# Reshaping a minibinder against an AlpA family phage regulatory protein

The target is an AlpA family phage regulatory protein from Enterobacterales.

Target sequence: MNTTDTTDTTNAPSPLDEPLVDMKFITQFTGSTDKWFYKQIQEGKFPKPIKLGRSSRWQKSQVEAWLQARIDESCE

Starting binder, 77 residues: SQEEEEGGEAAAEKREDEAEELSMKLNVLRQRVLAGRSIRSARRKARAIRRIARRRGFPRIIRMADRLLRLAARLLQ

The structures here are computed rather than measured, so every effect on binding is a prediction.

## The first helix along target Trp36 and Arg70

Think of the first round, which swaps binder Glu21 to Lys, Lys25 to Leu, Gln31 to Ile and Gly57 to Arg, as a large predicted downgrade from the starting design, our baseline. No reliable complex emerges. Glu21 normally lies against the target's Trp36 and pairs with its Arg70, which a lysine could repel. Binder Lys25 and Gln31 also give up hydrogen-bonding side chains, while Gly57 sits in a loop without a consistent contact. No single swap can be blamed.

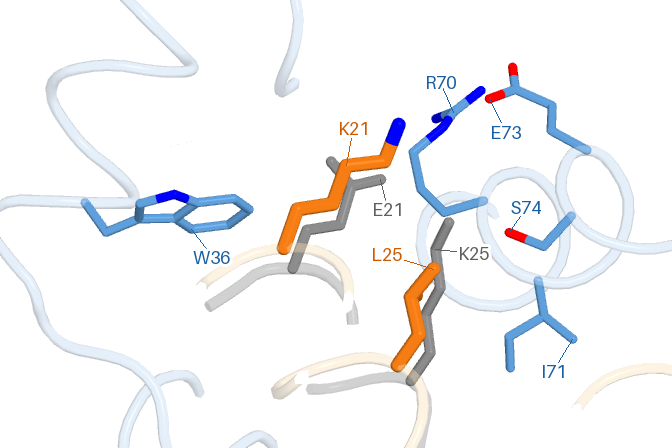
Binder Lys25 to Leu and Glu21 to Lys near target Trp36, Arg70, Ile71 and Ser74, with old side chains gray, new ones orange and target residues blue. In every panel, a dashed line is a polar contact in that particular model; the discussion ignores those that don't recur across predictions.

Following Met24 to Ala, the binder is predicted to bind much more weakly, and its placement becomes uncertain. The methionine reaches from the first helix to the target's Thr30, Trp36, Trp66 and Leu67. A lone methyl group probably leaves this largely hydrophobic pocket underfilled.

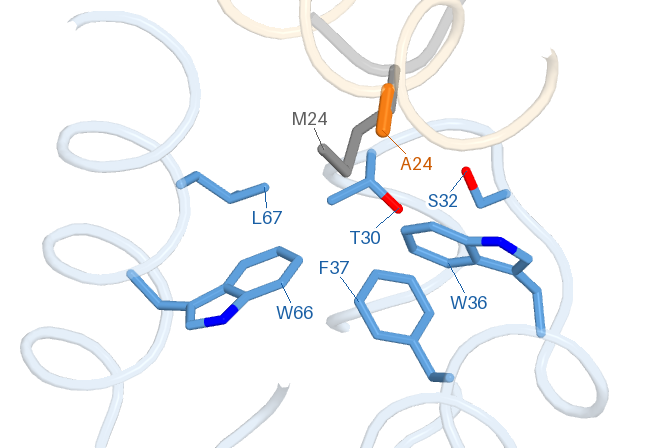
Binder Met24 to Ala beside target Thr30, Trp36, Trp66 and Leu67.

The summary for Glu20 to Tyr is a major predicted setback. The glutamate rests against the target's Ser32 and Trp36. A rigid aromatic ring may be too bulky there, though the variant gives no trustworthy arrangement in which to check.

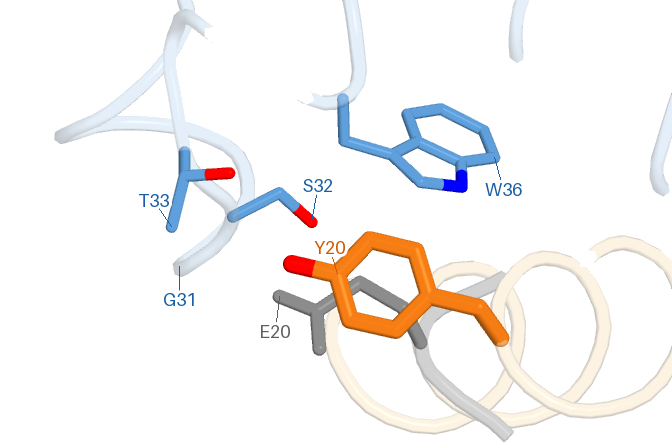
Binder Glu20 to Tyr beside target Ser32 and Trp36.

For Glu13 to Tyr, Glu21 to Ala, Met24 to Phe and Asn27 to Gln together, computed binding is far lower, with no convincing docking. Binder Glu13 only grazes target Lys39, but the other swaps remove the charge facing target Arg70, put a stiff ring in the methionine's pocket, and lengthen the side chain that hydrogen-bonds to the backbone of target Thr30. Any of these could matter.

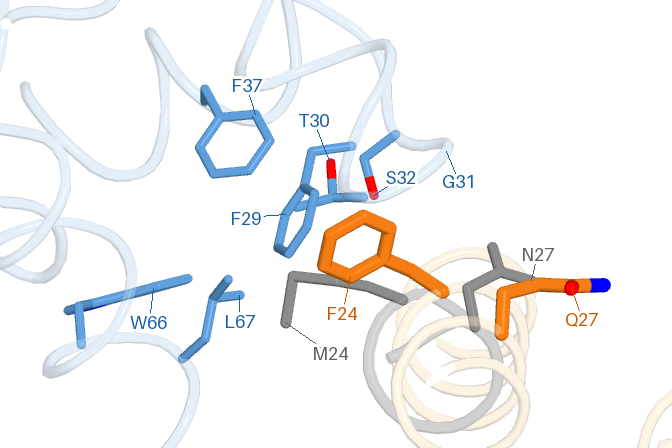
Binder Met24 to Phe and Asn27 to Gln, with the variant laid onto the earlier design's pose, near target Thr30, Trp66 and Leu67.

## Both helices and the polar contacts

With Ala48 to Glu in place, the target is predicted to be engaged about as well as by the baseline. On the binder's second helix, the alanine sits against target Cys75, whereas the glutamate only brushes Ser74 and Cys75. This looks like an edge position with room for a charge, and the alanine stays.

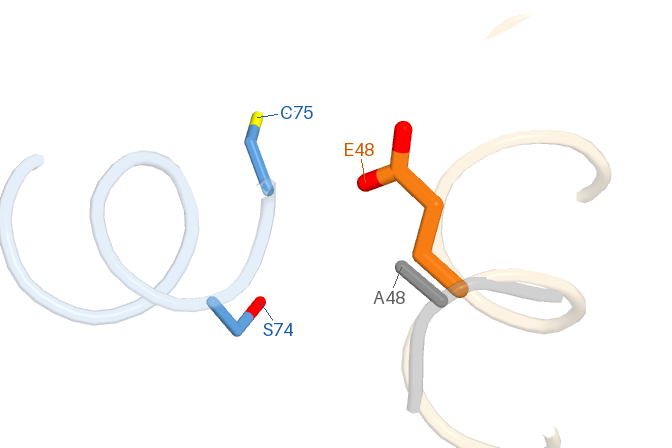
Binder Ala48 to Glu beside target Ser74 and Cys75.

In terms of predicted binding, combining Asp17 to Tyr, Glu21 to Gln, Arg32 to Gln and Lys45 to Glu makes the binder far inferior to the baseline. The original side chains form salt bridges to the target's Lys39, Arg70 and Asp72 and hydrogen bonds to its Trp36 and Gln68. Neutralizing or reversing so many charges may be why no dependable complex forms, but their effects cannot be separated.

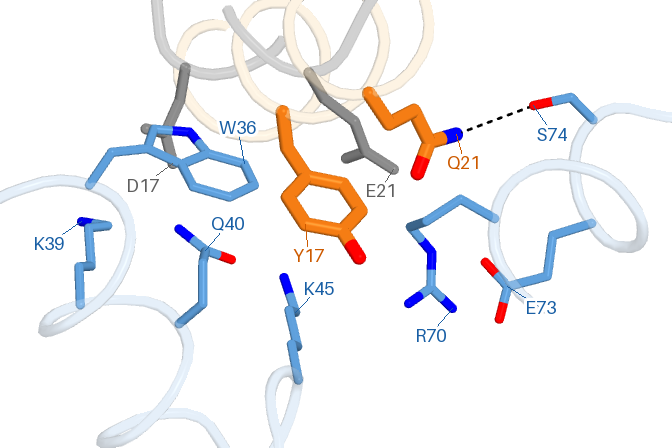
Binder Asp17 to Tyr and Glu21 to Gln near target Trp36, Lys39 and Arg70.

Think of Arg32 to Ile as a neutral swap for predicted binding. The arginine, on the first helix, hydrogen-bonds to target Gln68, and the isoleucine finds no lasting partner. That bond seems to be worth little, perhaps because water can satisfy both groups. The baseline keeps its arginine.

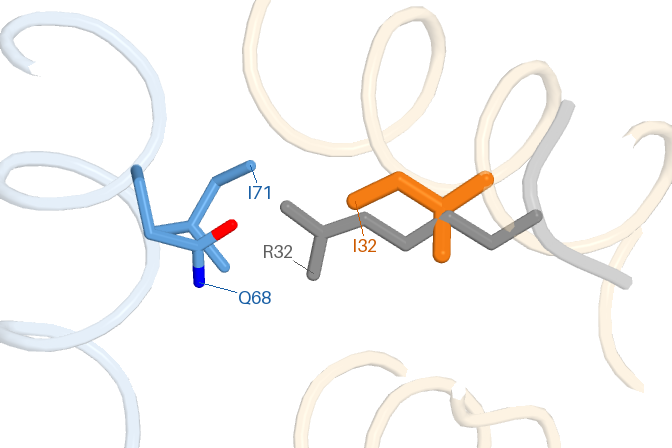
Binder Arg32 to Ile near target Gln68 and Ile71.

## Facing target Arg70 and Ile71

Following Lys25 to Leu on its own, the binder is expected to bind more strongly. The lysine lies along the target's Arg70, Ile71 and Ser74, hydrogen-bonding to Ser74 and the Arg70 backbone. Leucine gives up those bonds but stays against Arg70 and Ile71, while binder Val28 loses its contact with Ile71. A branched hydrocarbon plausibly suits the isoleucine and the arginine's aliphatic stem, and it takes a positive charge away from that arginine. This design becomes the baseline.

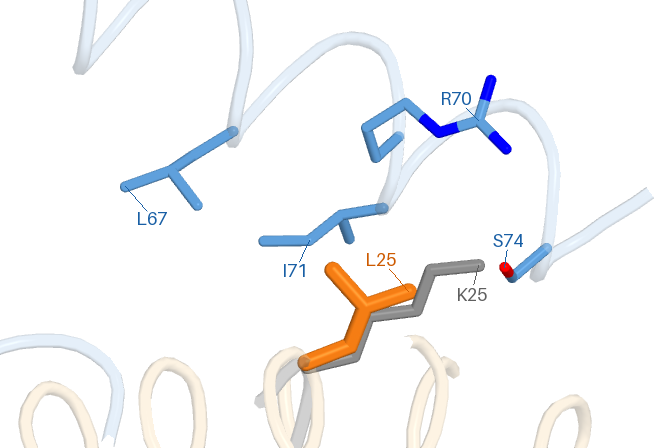
Binder Lys25 to Leu beside target Leu67, Arg70, Ile71 and Ser74.

The summary for Leu25 to Ala is a predicted setback. Alanine still meets target Ile71 but no longer reaches Arg70, and the return of binder Val28 to Ile71 does not compensate. Leucine's advantage therefore seems to involve the surface it covers as well as its lack of charge.

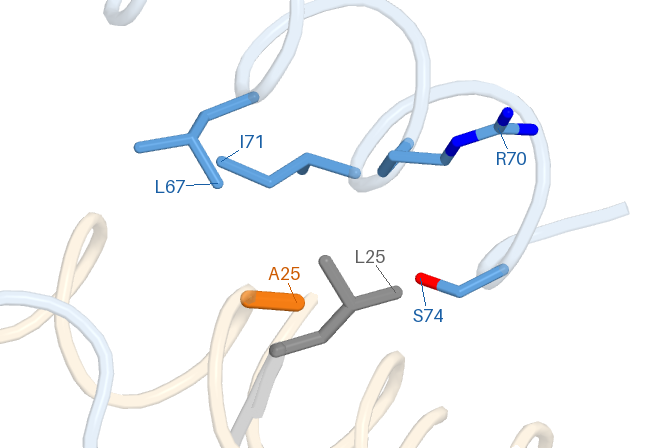
Binder Leu25 to Ala beside target Arg70 and Ile71.

For Leu25 to Trp, modelled binding is much lower, and the binder has no well-defined position. The indole is probably too large for the space leucine occupies against target Arg70 and Ile71. Taken with the alanine result, this suggests a site for a medium-sized hydrophobic residue, so Leu25 stays.

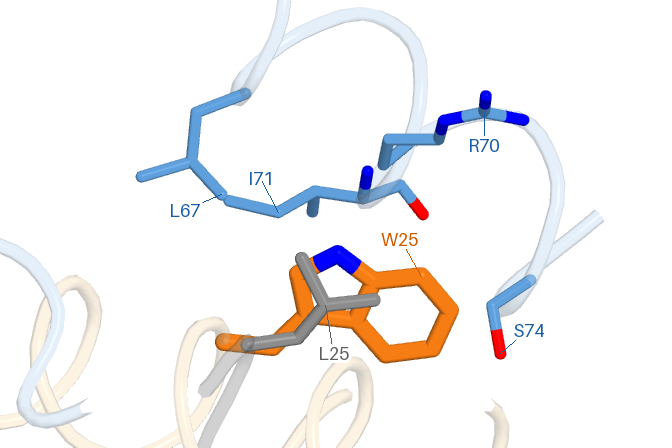
Binder Leu25 to Trp beside target Leu67, Arg70 and Ile71.

## The charged side chains around the hydrophobic patch

With Asp17 to Glu, Glu20 to Ala, Glu21 to Asn and Lys45 to Met in place, the target is predicted to be engaged far less well than by the baseline. The complex cannot be modelled with any assurance. Binder Asp17 pairs with target Lys39 close to the like-charged Glu43, so extra length could be awkward. The other swaps remove the groups that bond to target Ser32, Arg70 and Asp72, leaving several possible causes.

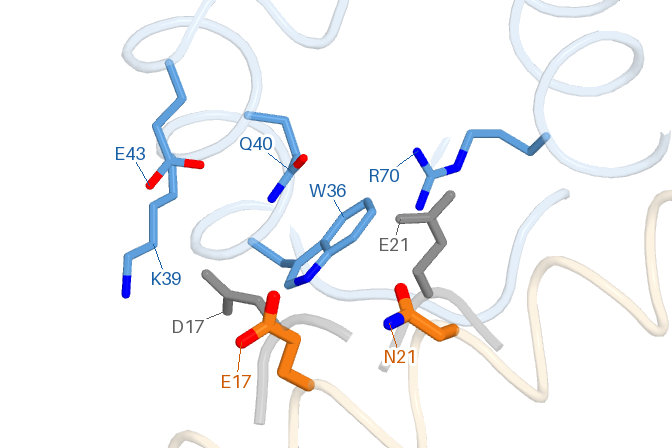
Binder Asp17 to Glu and Glu21 to Asn near target Trp36, Lys39, Glu43 and Arg70.

In terms of expected binding, Glu21 to Thr alone makes the binder far inferior to the baseline, again without a credible docking. Threonine can neither make the salt bridge to target Arg70 nor easily match glutamate's reach across Trp36, and its branching is unfavorable in a helix. The result does not tell us which shortcoming matters most.

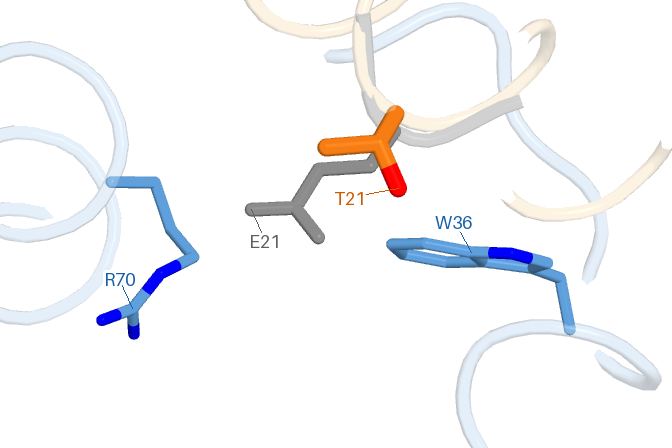
Binder Glu21 to Thr beside target Trp36 and Arg70.

Think of Arg32 to Glu as a downgrade to predicted binding. The hydrogen bond to target Gln68 gives way to glancing contact with Gln68 and Ile71. Isoleucine loses the same bond without penalty, so the negative charge is the likelier problem, although the contacts reveal no specific repulsion.

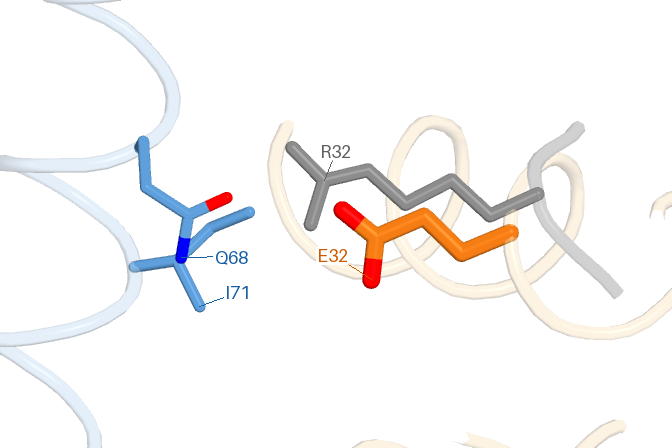
Binder Arg32 to Glu near target Gln68 and Ile71.

Following Lys45 to Ala, the binder is predicted to bind much more strongly. This second-helix lysine lies against the target's Ile71 and Cys75 and forms a salt bridge with Asp72, whereas alanine only skims Ile71 and Cys75. The contacts alone do not explain the gain. Perhaps the long side chain crowds the target's last helix, or alanine steadies the binder's own. Ala45 joins Leu25 in the baseline.

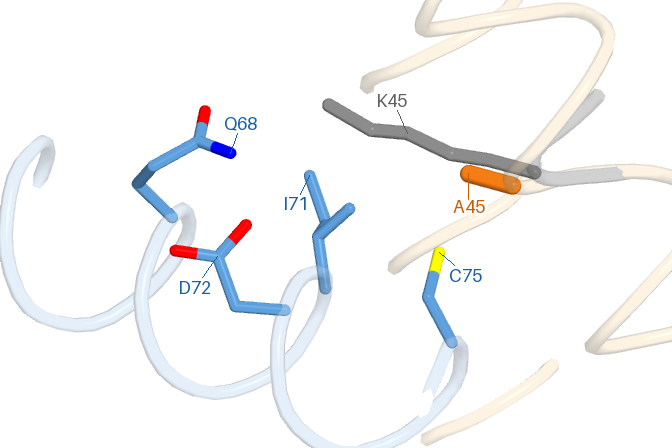
Binder Lys45 to Ala beside target Ile71, Asp72 and Cys75.

## The aromatic pocket and its flanks

The summary for Ala10 to Gly, Lys14 to Arg, Glu21 to Leu and Met24 to Ala together is a predicted improvement, and all four enter the baseline. Positions 10 and 14 have no persistent target contact before or after. Leu21 gives up the salt bridge but lies against the target's Trp36, Trp66 and Arg70. Ala24 keeps only Thr30, where methionine also reached Trp36, Phe37, Trp66 and Leu67. Elsewhere, binder Glu13 settles against target Lys39, Asp17 regains a hydrogen bond to Trp36, and Val28 meets Phe29.

Met24 to Ala alone was very costly in the starting design, so context evidently matters. Leu21 may take over covering the tryptophans, with the small Ala24 making room. No variant isolates that pairing, however, and Leu25 and Ala45 are now present too.

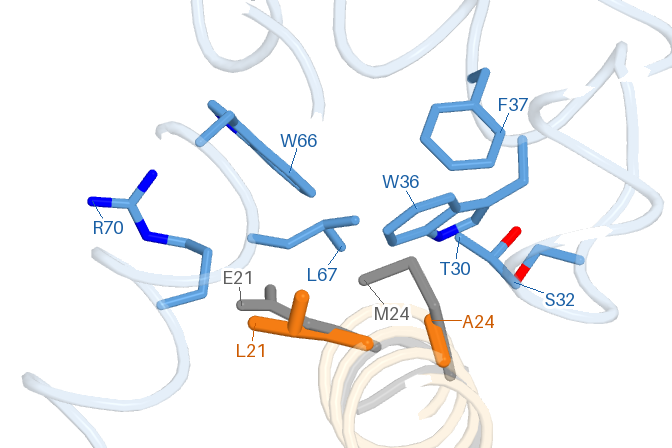
Binder Met24 to Ala and Glu21 to Leu among target Thr30, Trp36, Phe37, Trp66, Leu67 and Arg70.

For Asp17 to Glu, Leu22 to Ala, Leu25 to Gln and Arg32 to Tyr, computed binding is far lower, and no clear binding mode remains. Glutamine puts a polar amide where Leu25 covers target Leu67, Arg70 and Ile71, and Glu17 may disturb the bonds to target Trp36 and Lys39. Both are plausible causes, though losing the light touch of Leu22 on target Ser74, or placing a ring near target Gln68, could contribute.

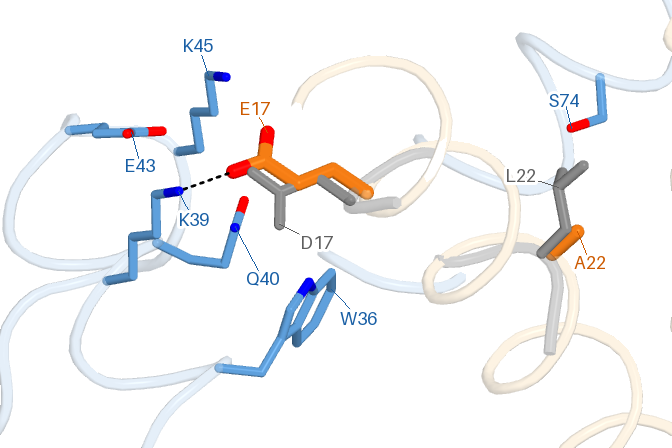
Binder Asp17 to Glu and Leu22 to Ala near target Trp36, Lys39, Glu43 and Ser74.

With Ala24 to Tyr, Leu29 to Arg, Arg32 to Ala and Ala45 to Val in place, predicted engagement is much poorer than the baseline's, and the docking is unresolved. Tyrosine may overfill the space by target Thr30, and arginine brings a charge where Leu29 contacts target Ile71. Ala32 cannot bond to target Gln68, and Val45 adds bulk near target Cys75. The blame cannot be apportioned, and the baseline stands.

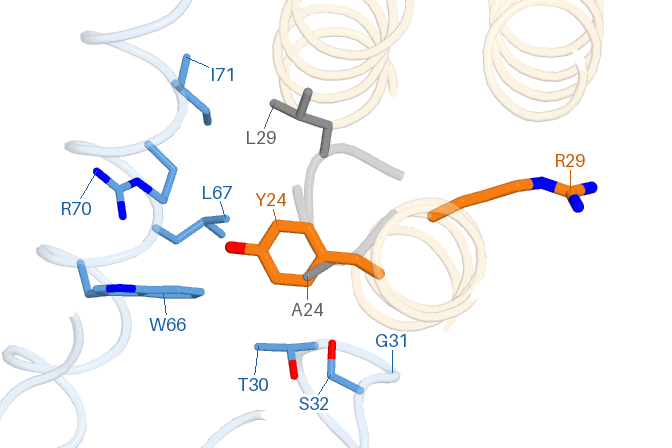
Binder Ala24 to Tyr and Leu29 to Arg near target Thr30, Trp66, Leu67 and Ile71.

## What this target wants from a binder

The best design carries Ala10 to Gly, Lys14 to Arg, Glu21 to Leu, Met24 to Ala, Lys25 to Leu and Lys45 to Ala. It is predicted to bind far better than the start, with a confidently modelled interface.

Final binder: SQEEEEGGEGAAERREDEAELLSALLNVLRQRVLAGRSIRSARRAARAIRRIARRRGFPRIIRMADRLLRLAARLLQ

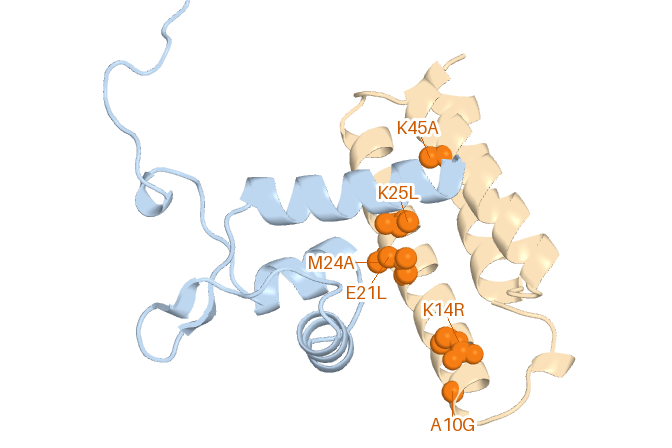
The final complex, with the target pale blue, the binder pale orange and the side chains that differ from the start as orange spheres.

The predictions favor a helix with a medium-sized aliphatic center. Binder Leu21 covers target Trp36, Trp66 and Arg70, with a small Ala24 alongside, and Leu25 covers target Leu67, Arg70 and Ile71. Binder Val28 and Leu29 extend this surface over target Phe29, Leu67 and Ile71.

Around that center, the favored design keeps polar partners. Binder Glu13 and Asp17 pair with target Lys39, Asp17 and Glu20 hydrogen-bond to target Trp36 and Ser32, and Asn27 and Gln31 bond to the target backbone at Thr30 and Phe29. Most of these were changed only in groups, so their individual worth is uncertain. On the second helix, alanine is strongly preferred to lysine at 45, while Ala48 and Ile52 rest against target Cys75 and Ser74.

The predictions argue against tyrosine at binder position 20, threonine at 21, alanine or tryptophan at 25, glutamate at 32, and shrinking Met24 with no other change. They also suggest that a polar contact need not be kept just because it is present, since each predicted gain here gives up a hydrogen bond or a salt bridge.